# A minibinder on the helix and strands of a CYTH domain

The target was a CYTH domain-containing protein from the Bacteroidota/Chlorobiota group. Its site combined a helical face, several strands and their adjoining loops.

Target sequence: MPENLELKASSRSLVEALRTAGKLGARREGVLRQTDTYFLTGADRLKLREIRGDHVELIFYRRPNASSVRYSKYTVVSVSEPARVKRLFSKLFGIRVIVVKKRILYIYKNARIHIDSVKGLGSFIEFEVLVLHGKRQAESLMAFLRKEFRIRKSSIIGGSYSDILLRQRRRGIHRA

Starting binder, 63 residues: DKEKERKIALKALKKLLEAKESKKGNSEDAKKAFKEIEKKFKKKGYNSEVIKMIIDLFFETIL

This is the structural model for those sequences.
């Protein structure tokens, strides 16, 4: 699979993010209700993604550095028996965390725009630019999206939703 | 040793995922690659029920 250039940022206004996607003429691909079960696999990230009413994927990638904008490469395979995979991998590795989100997906050129509501964390915007036309084009498209969505450096987040959720749990922010 | 078993399981899983990705769109080549991975783990003495379960999973649900 080609590399992705990625950026994730917190968002105060999903309404404004949706309006911006519309003004760009980005194609709305749908609403995805995703449950990601992350397993305890050390430096590697292994997760089972269940998309309600749709399909199930097993996703593997090396944990990226905690930097704000980064290149990533994913292995994605379809899963026909998710309960069996979940049961086996839960027993073998243990569950690190479960992330539940509603994702509104837009496509703009070679970029995926994710407007996310994440249970227990709030709202986020994520850009994933596929490196199809060289890294310079991917970086230019990322810079354009950051400007159009008015992404401030202070809102940019390193790490995955799983990392953010676990950090908040360690501080007791989300548990009572 | 549960930690050793976990490490071996992860190693097998990574090889199977890489093989599945590299043989995308060709299930017969993927099956051949899975069998070769299983053979290599058996040769090294990793005949555990866990390795068998992971490999069977790829044959039955991921392929």
């Amino acid at each position: 699979m080609p590399e992705n250039l990625e950026l994730k940022a917190s968002s105060r206004s999903l309404v404004e993010a949706l309006r911006t996607a519309g003004k760009l003429g980005a194609r709305r691909e749908g609403v995805l209700r995703q449950t990601d079960t992350y397993f305890l696999t050390g430096a590697d990230r292994l997760k089972l993604r269940e998309i309600r009413g749709d399909h199930v994927e097993l996703i593997f990638y090396r944990r990226p550095n905690a930097s704000s904008v980064r290149y990533s490469k994913y292995t994605v395979v379809s899963v026909s028996e998710p309960a069996r995979v979940k049961r086996l991998f839960s027993k073998l590795f243990g569950i690190r965390v479960i992330v539940v989100k509603k994702r509104i997906l837009y496509i703009y050129k070679n970029a995926r725009i994710h407007i996310d509501s994440v249970k227990g964390l709030g709202s986020f915007i994520e850009f994933e630019v596929l490196v199809l036309h060289g890294k310079r084009q991917a970086e230019s498209l990322m810079a354009f999206l950051r400007k159009e969505f008015r992404i401030r450096k202070s809102s940019i987040i390193g790490g995955s939703y799983s990392d953010i959720l676990l950090r908040q749990r360690r501080r007791g922010i989300h548990r009572a | 040793d549960k930690e050793k078993e976990r490490k071996i399981a992860l190693k097998a899983l990574k090889k199977l995922l890489e093989a599945k990705e590299s043989k995308k769109g060709n299930s017969e080549d993927a099956k051949k690659a899975f069998k070769e991975i299983e053979k290599k783990f058996k040769k090294k003495g990793y005949n555990s029920e866990v390795i068998k379960m992971i490999i069977d999973l790829f044959f039955e649900t991921i392929l």

The binder's helix 1 ran from target Phe93 past Phe60 to Thr75. Helix 3 faced the target helix bearing Arg84, Leu88 and Leu92, and a short C-terminal tail met target Ser80.

All structures and binding effects here came from computation, not measurement. Each variant was made from, and compared with, the best design so far, called the incumbent. Its changes were carried forward only if it became the new incumbent.

## The binder's two contact helices

L10F with L57H in the binder greatly weakened predicted binding. Phe10 reached additional target residues, including Leu46 and Phe60, but His57 only grazed target Arg84, whereas leucine had nestled against Arg84, Val85 and Phe89. Either crowding at position 10 or a polar ring at 57 could have been responsible.

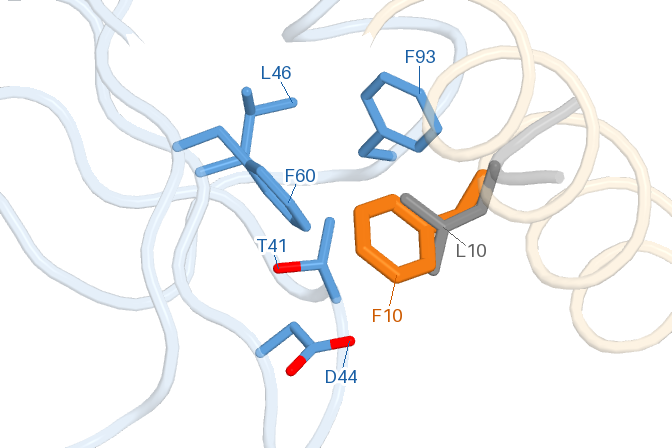
L10F beside target Thr41, Asp44, Leu46, Phe60 and Phe93, with the old side chain gray, the new one orange and the target blue. In every panel, a dashed line is a polar contact in that particular model; the text counts only contacts that most of the models share.

Between the incumbent and the D56N/L57A variant, the better predicted binder was the incumbent. Binder position 56 was peripheral before and after, while Ala57 gave up leucine's packing and merely brushed target Leu88. Lost hydrophobic burial was the likelier cause.

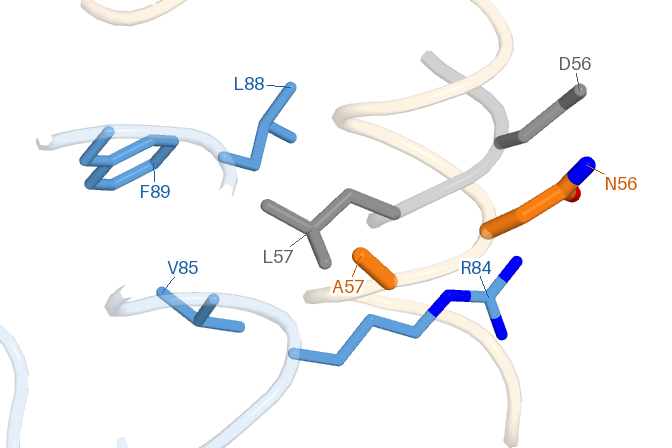
L57A and D56N near target Arg84, Val85, Leu88 and Phe89.

R6Q with M53E made the binder stickier in the prediction, and this variant became the incumbent. Binder Arg6 had touched target Phe93 and hydrogen-bonded to the Leu40 backbone; Gln6 bonded to the Leu92 backbone instead. Glu53 kept methionine's contact with target Leu88, and binder Leu63 gained a backbone hydrogen bond with target Ser78. Neither change could be credited alone.

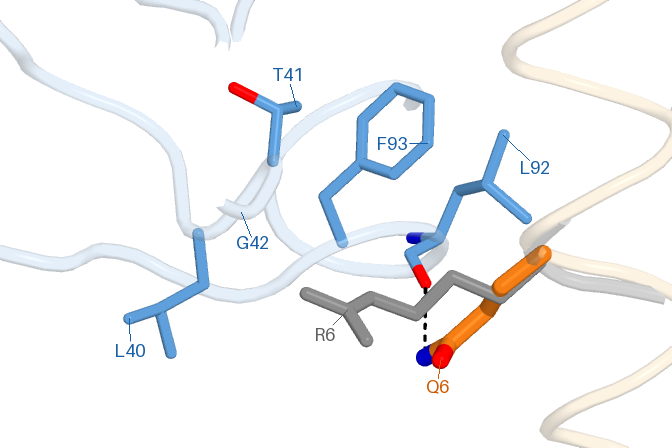
R6Q near target Leu40, Leu92 and Phe93.

## Helix 1 along the target strands

With E21D and V50A, predicted binding held about steady, and the incumbent stayed. The shorter Asp21 still touched target Thr75 but lost glutamate's hydrogen bonds to Thr75 and the Met1 backbone, suggesting these were dispensable. Ala50, like valine, rested on target Leu92.

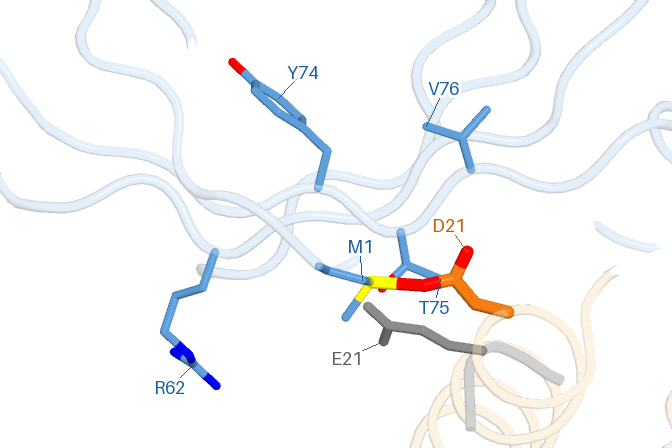
E21D near target Met1, Thr75 and Val76.

L17M strengthened predicted binding and was carried forward. Methionine kept leucine's contacts with target Phe60, Thr75 and Val77 and also reached Leu58 and Ile59. Its longer, flexible chain probably fitted this hydrophobic surface better, and the gain came despite a lost salt bridge between binder Lys14 and target Asp44.

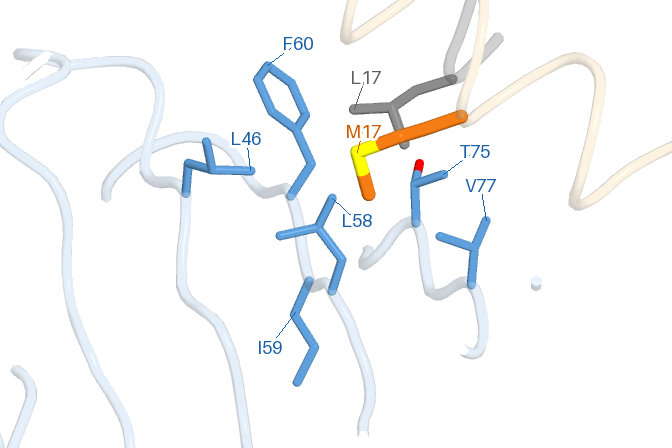
L17M among target Leu58, Ile59, Phe60, Thr75 and Val77.

## Helix 3 and its junction with the tail

Of the incumbent and the Q6K/E18Q/L57M/T61S variant, the variant was predicted to bind better, and it took over. Lys6 lay against target Leu92 without glutamine's hydrogen bond, and binder position 18 remained marginal. Met57 retained target Arg84 and Val85 but exchanged Phe89 for Leu88.

Ser61 made fewer contacts than threonine, yet kept a backbone hydrogen bond to target Ser80, with which binder Ile62 now paired too. Binder Leu13 and Ile54 gained target Leu58 and Phe89, respectively. The benefit belonged to the set as a whole.

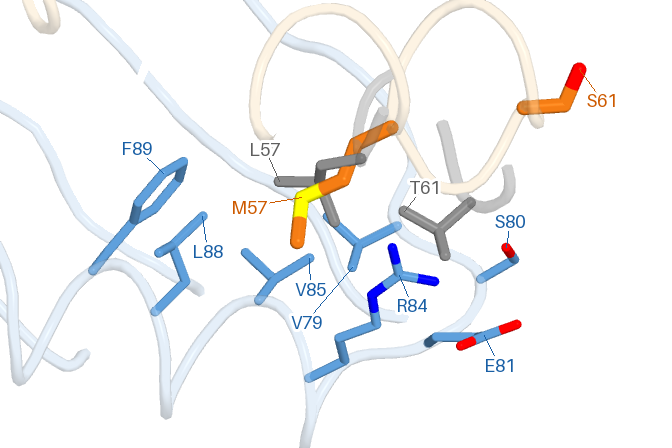
L57M and T61S near target Ser80, Arg84, Val85 and Leu88.

M57E with L63Y left the binder far less sticky in the model. Glu57 formed a salt bridge with target Arg84 but lost Val85. Binder Leu63 had occupied a hydrophobic pocket of target Leu58, Val79, Val85 and Phe89, whereas tyrosine only skimmed Ser80. The new ion pair apparently could not repay the lost packing.

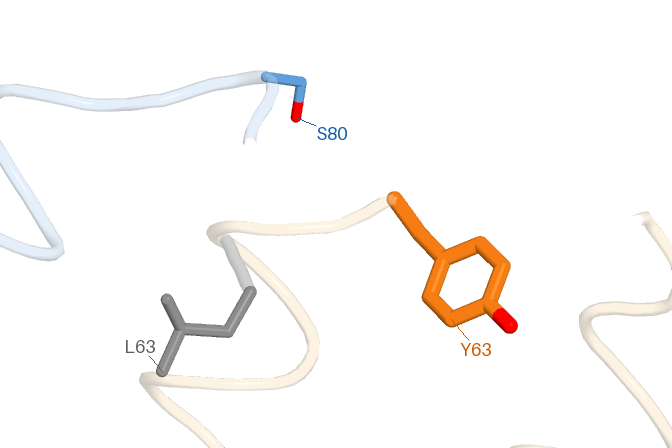
L63Y near target Ser80, with the old binder laid onto the new pose.

## Binder position 21 at the edge of the site

With E21L, predicted binding deteriorated sharply. Glutamate had touched target Met1 and Thr75 and hydrogen-bonded to the Val76 backbone; leucine lay against Thr75 and Val77 with no such bond. Since aspartate had been tolerated without hydrogen bonds, the loss of charge or polarity was a likelier explanation than that bond alone.

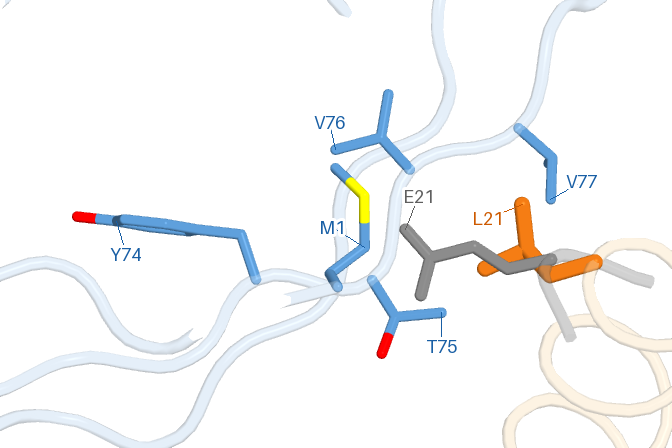
E21L near target Met1, Thr75, Val76 and Val77.

E21Q with M57V weakened predicted binding. Gln21 kept target Thr75 but moved its hydrogen bond to the Tyr74 backbone. The shorter, branched Val57 lost target Val85, and the backbone bond between binder Ile62 and target Ser80 disappeared. Either the missing charge or the reduced reach could have mattered.

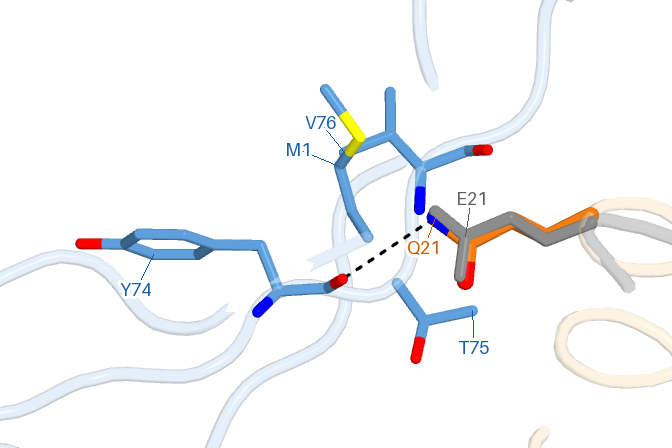
E21Q near target Tyr74, Thr75 and Val76.

## The tail and its surroundings

Against the Q18L/F58L/I62Q/L63Q variant, the incumbent remained the better predicted binder. Binder Leu18 made firmer contact with target Thr75, and binder Leu58 came within grazing distance of the strands. Neither glutamine engaged the target, however, so Ile62's contacts with target Ser80, Glu81 and Arg84 vanished along with Leu63's pocket contacts. The polar tail seemed to have let go.

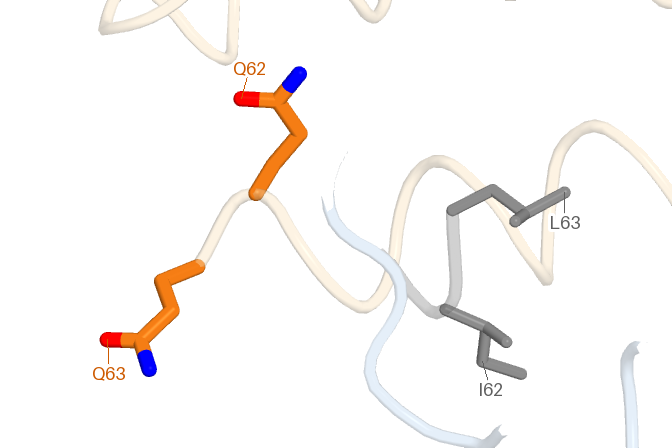
L63Q and I62Q, with the old binder laid onto the new pose and no target residue close enough to draw.

M57L, F59I, E60D and I62Q together made the modelled binder less sticky. Leu57 retained only target Arg84, the shorter Asp60 lost glutamate's salt bridge to it, and Gln62 disengaged. Binder position 59 stayed outside the interface. New backbone bonds from binder Leu63 to target Ser80 and Glu81 evidently did not compensate.

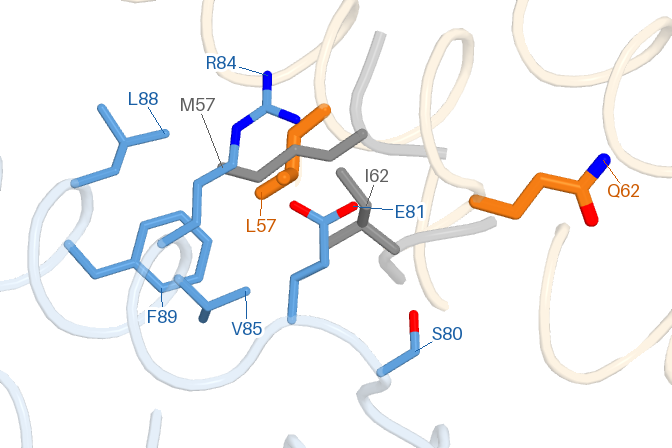
M57L and I62Q near target Ser80, Glu81, Arg84 and Val85.

With K14R, E21P, E60Q and L63P, predicted binding fell steeply. Arg14 touched target Phe60 as lysine had, while Gln60 replaced the salt bridge to target Arg84 with a hydrogen bond. Both prolines lost their predecessors' contacts. Proline lacks a backbone NH and restricts the chain, so it may also have disturbed helix 1 and the tail.

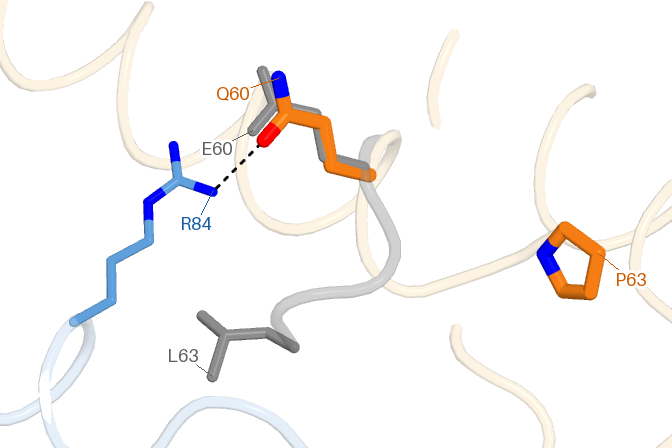
L63P and E60Q near target Arg84, with the old binder laid onto the new pose.

E53N with L63Q lowered predicted affinity. Asn53 preserved the contact with target Leu88, but Gln63 left the pocket, and binder Ser61 and Ile62 lost their backbone bonds to target Ser80. The contacts pointed more toward the tail than toward position 53.

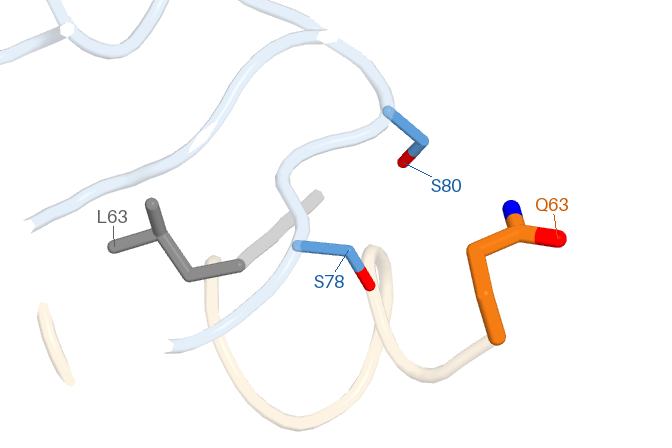
L63Q near target Ser78 and Ser80, with the old binder laid onto the new pose.

Between the incumbent and the I62Q variant, the prediction favored the incumbent. Glutamine kept isoleucine's contacts with target Ser80, Glu81 and Arg84 and even added a hydrogen bond to Arg84, so local contacts did not explain the decline. Farther away, binder Leu10 lost target Asp44 and binder Leu13 lost target Leu58.

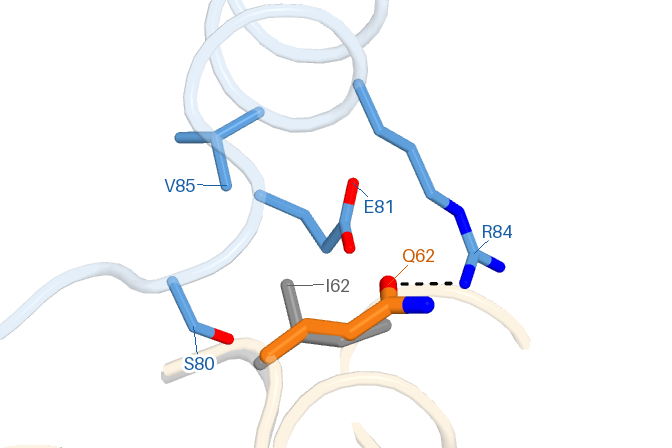
I62Q beside target Ser80, Glu81, Arg84 and Val85.

K6I with L63K rendered the binder much less sticky in the prediction. Binder position 6 shifted from target Leu92 to Phe93. Lys63 abandoned the pocket, where burying a charge would be costly, and binder Ile62 lost its backbone bond to target Ser80.

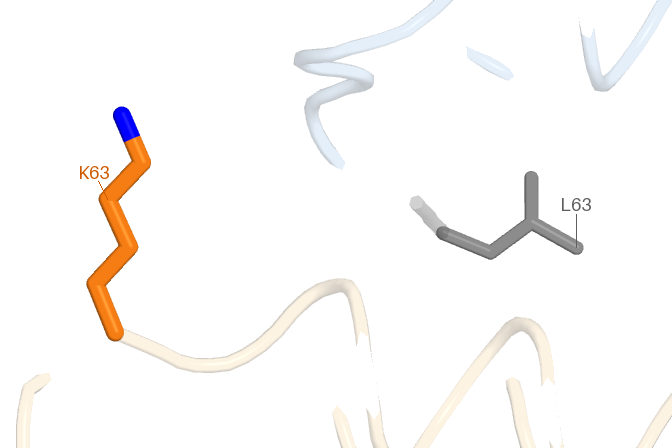
L63K, with the old binder laid onto the new pose and no target residue near enough to show.

With K14R and I62Q, computed binding declined. Arg14 preserved the contact with target Phe60, but Gln62 made no lasting contact, and binder Leu13 and Leu63 both lost target Leu58. I62Q had been unfavorable alone, so there was no need to blame the arginine.

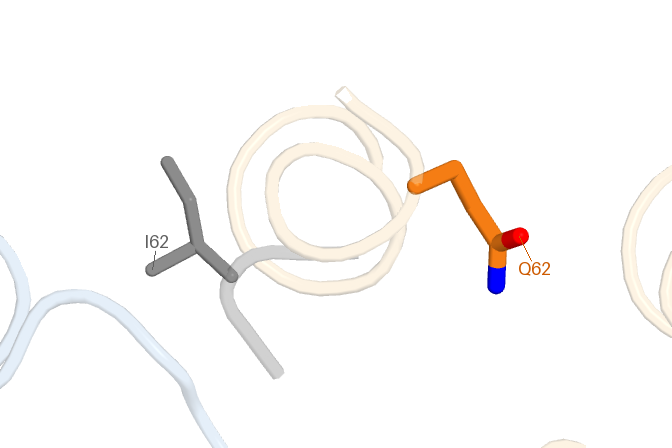
I62Q, with the old binder laid onto the new pose and no target residue within drawing range.

## Around the target helix

V50I with D56G left predicted binding essentially as it was, and the incumbent stayed. Ile50 sat on target Leu92, as valine and alanine had, and binder position 56 made no lasting contact in either form. Both positions appeared permissive.

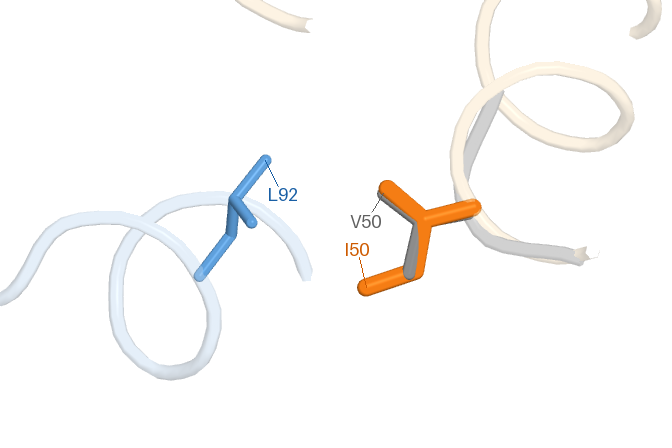
V50I beside target Leu92.

Of the incumbent and the L63Q variant, the incumbent was expected to bind better. Glutamine made none of leucine's contacts with target Leu58, Val79, Val85 and Phe89, and the tail's backbone bonds to target Ser80 were lost. This isolated change suggested that burying binder Leu63 also held its neighbors in place.

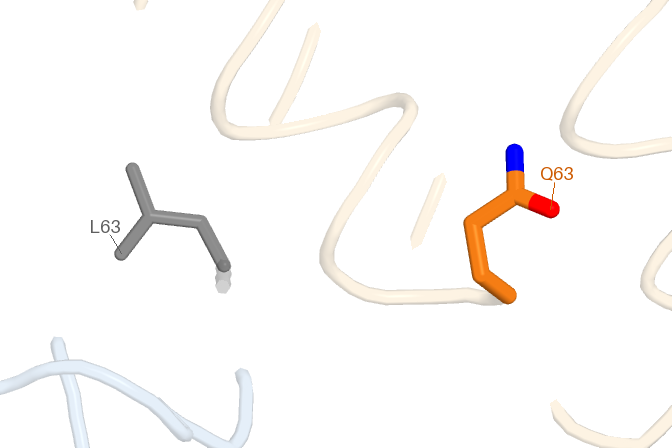
L63Q, with the old binder laid onto the new pose and no target residue close enough to appear.

E53R made the binder less sticky in the model. Arginine still touched target Leu88, but binder Met57 lost target Arg84, and binder Ile54 lost target Phe89. Repulsion from Arg84 was a plausible cause, since binder Glu53 had formed a salt bridge with it in some variants.

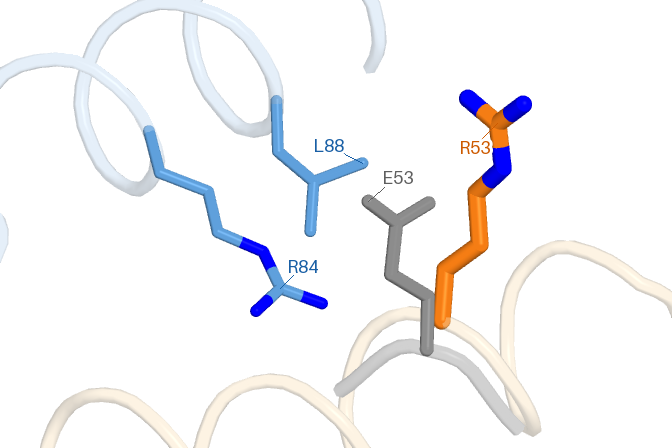
E53R near target Arg84 and Leu88.

## What the target wanted from a binder

The best design was the incumbent established by Q6K/E18Q/L57M/T61S. It differed from the start by R6K, L17M, E18Q, M53E, L57M and T61S, and was predicted to bind far better, with a confidently modelled interface.

Final binder: DKEKEKKIALKALKKLMQAKESKKGNSEDAKKAFKEIEKKFKKKGYNSEVIKEIIDMFFESIL

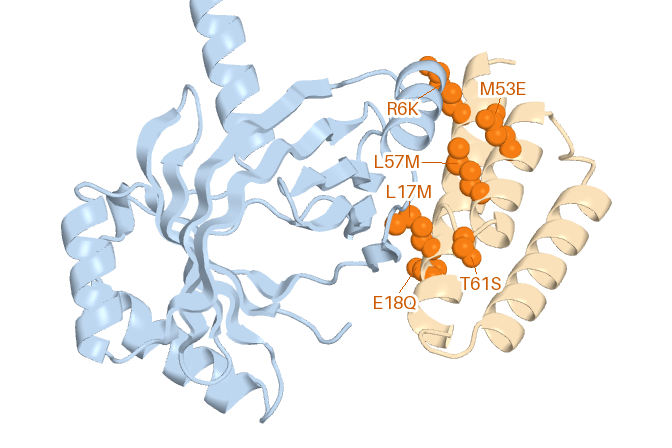
The whole final complex, with the target pale blue, the binder pale orange and side chains that differ from the start as orange spheres.

The predictions favored an aliphatic core. On helix 1, binder Leu10 and Leu13 covered the region of target Phe93, Leu46 and Phe89, while Met17 did better than leucine across the strands. On helix 3, binder Ile54 and Met57 met the target helix. The tail did best with Ile62 beside target Arg84, Leu63 in the hydrophobic pocket and its backbone bonded to target Ser80.

At the rim, the predictions favored an acidic residue at binder position 21 and glutamates at 53 and 60 near target Arg84, although position 60 was never changed alone. Binder positions 50 and 56 tolerated variation. The clearest things to avoid were leucine at 21, arginine at 53 and glutamine at 62 or 63. Short or polar residues at 57, and tyrosine, proline or lysine at 63, also accompanied weaker predicted binding, though only in combination with other changes.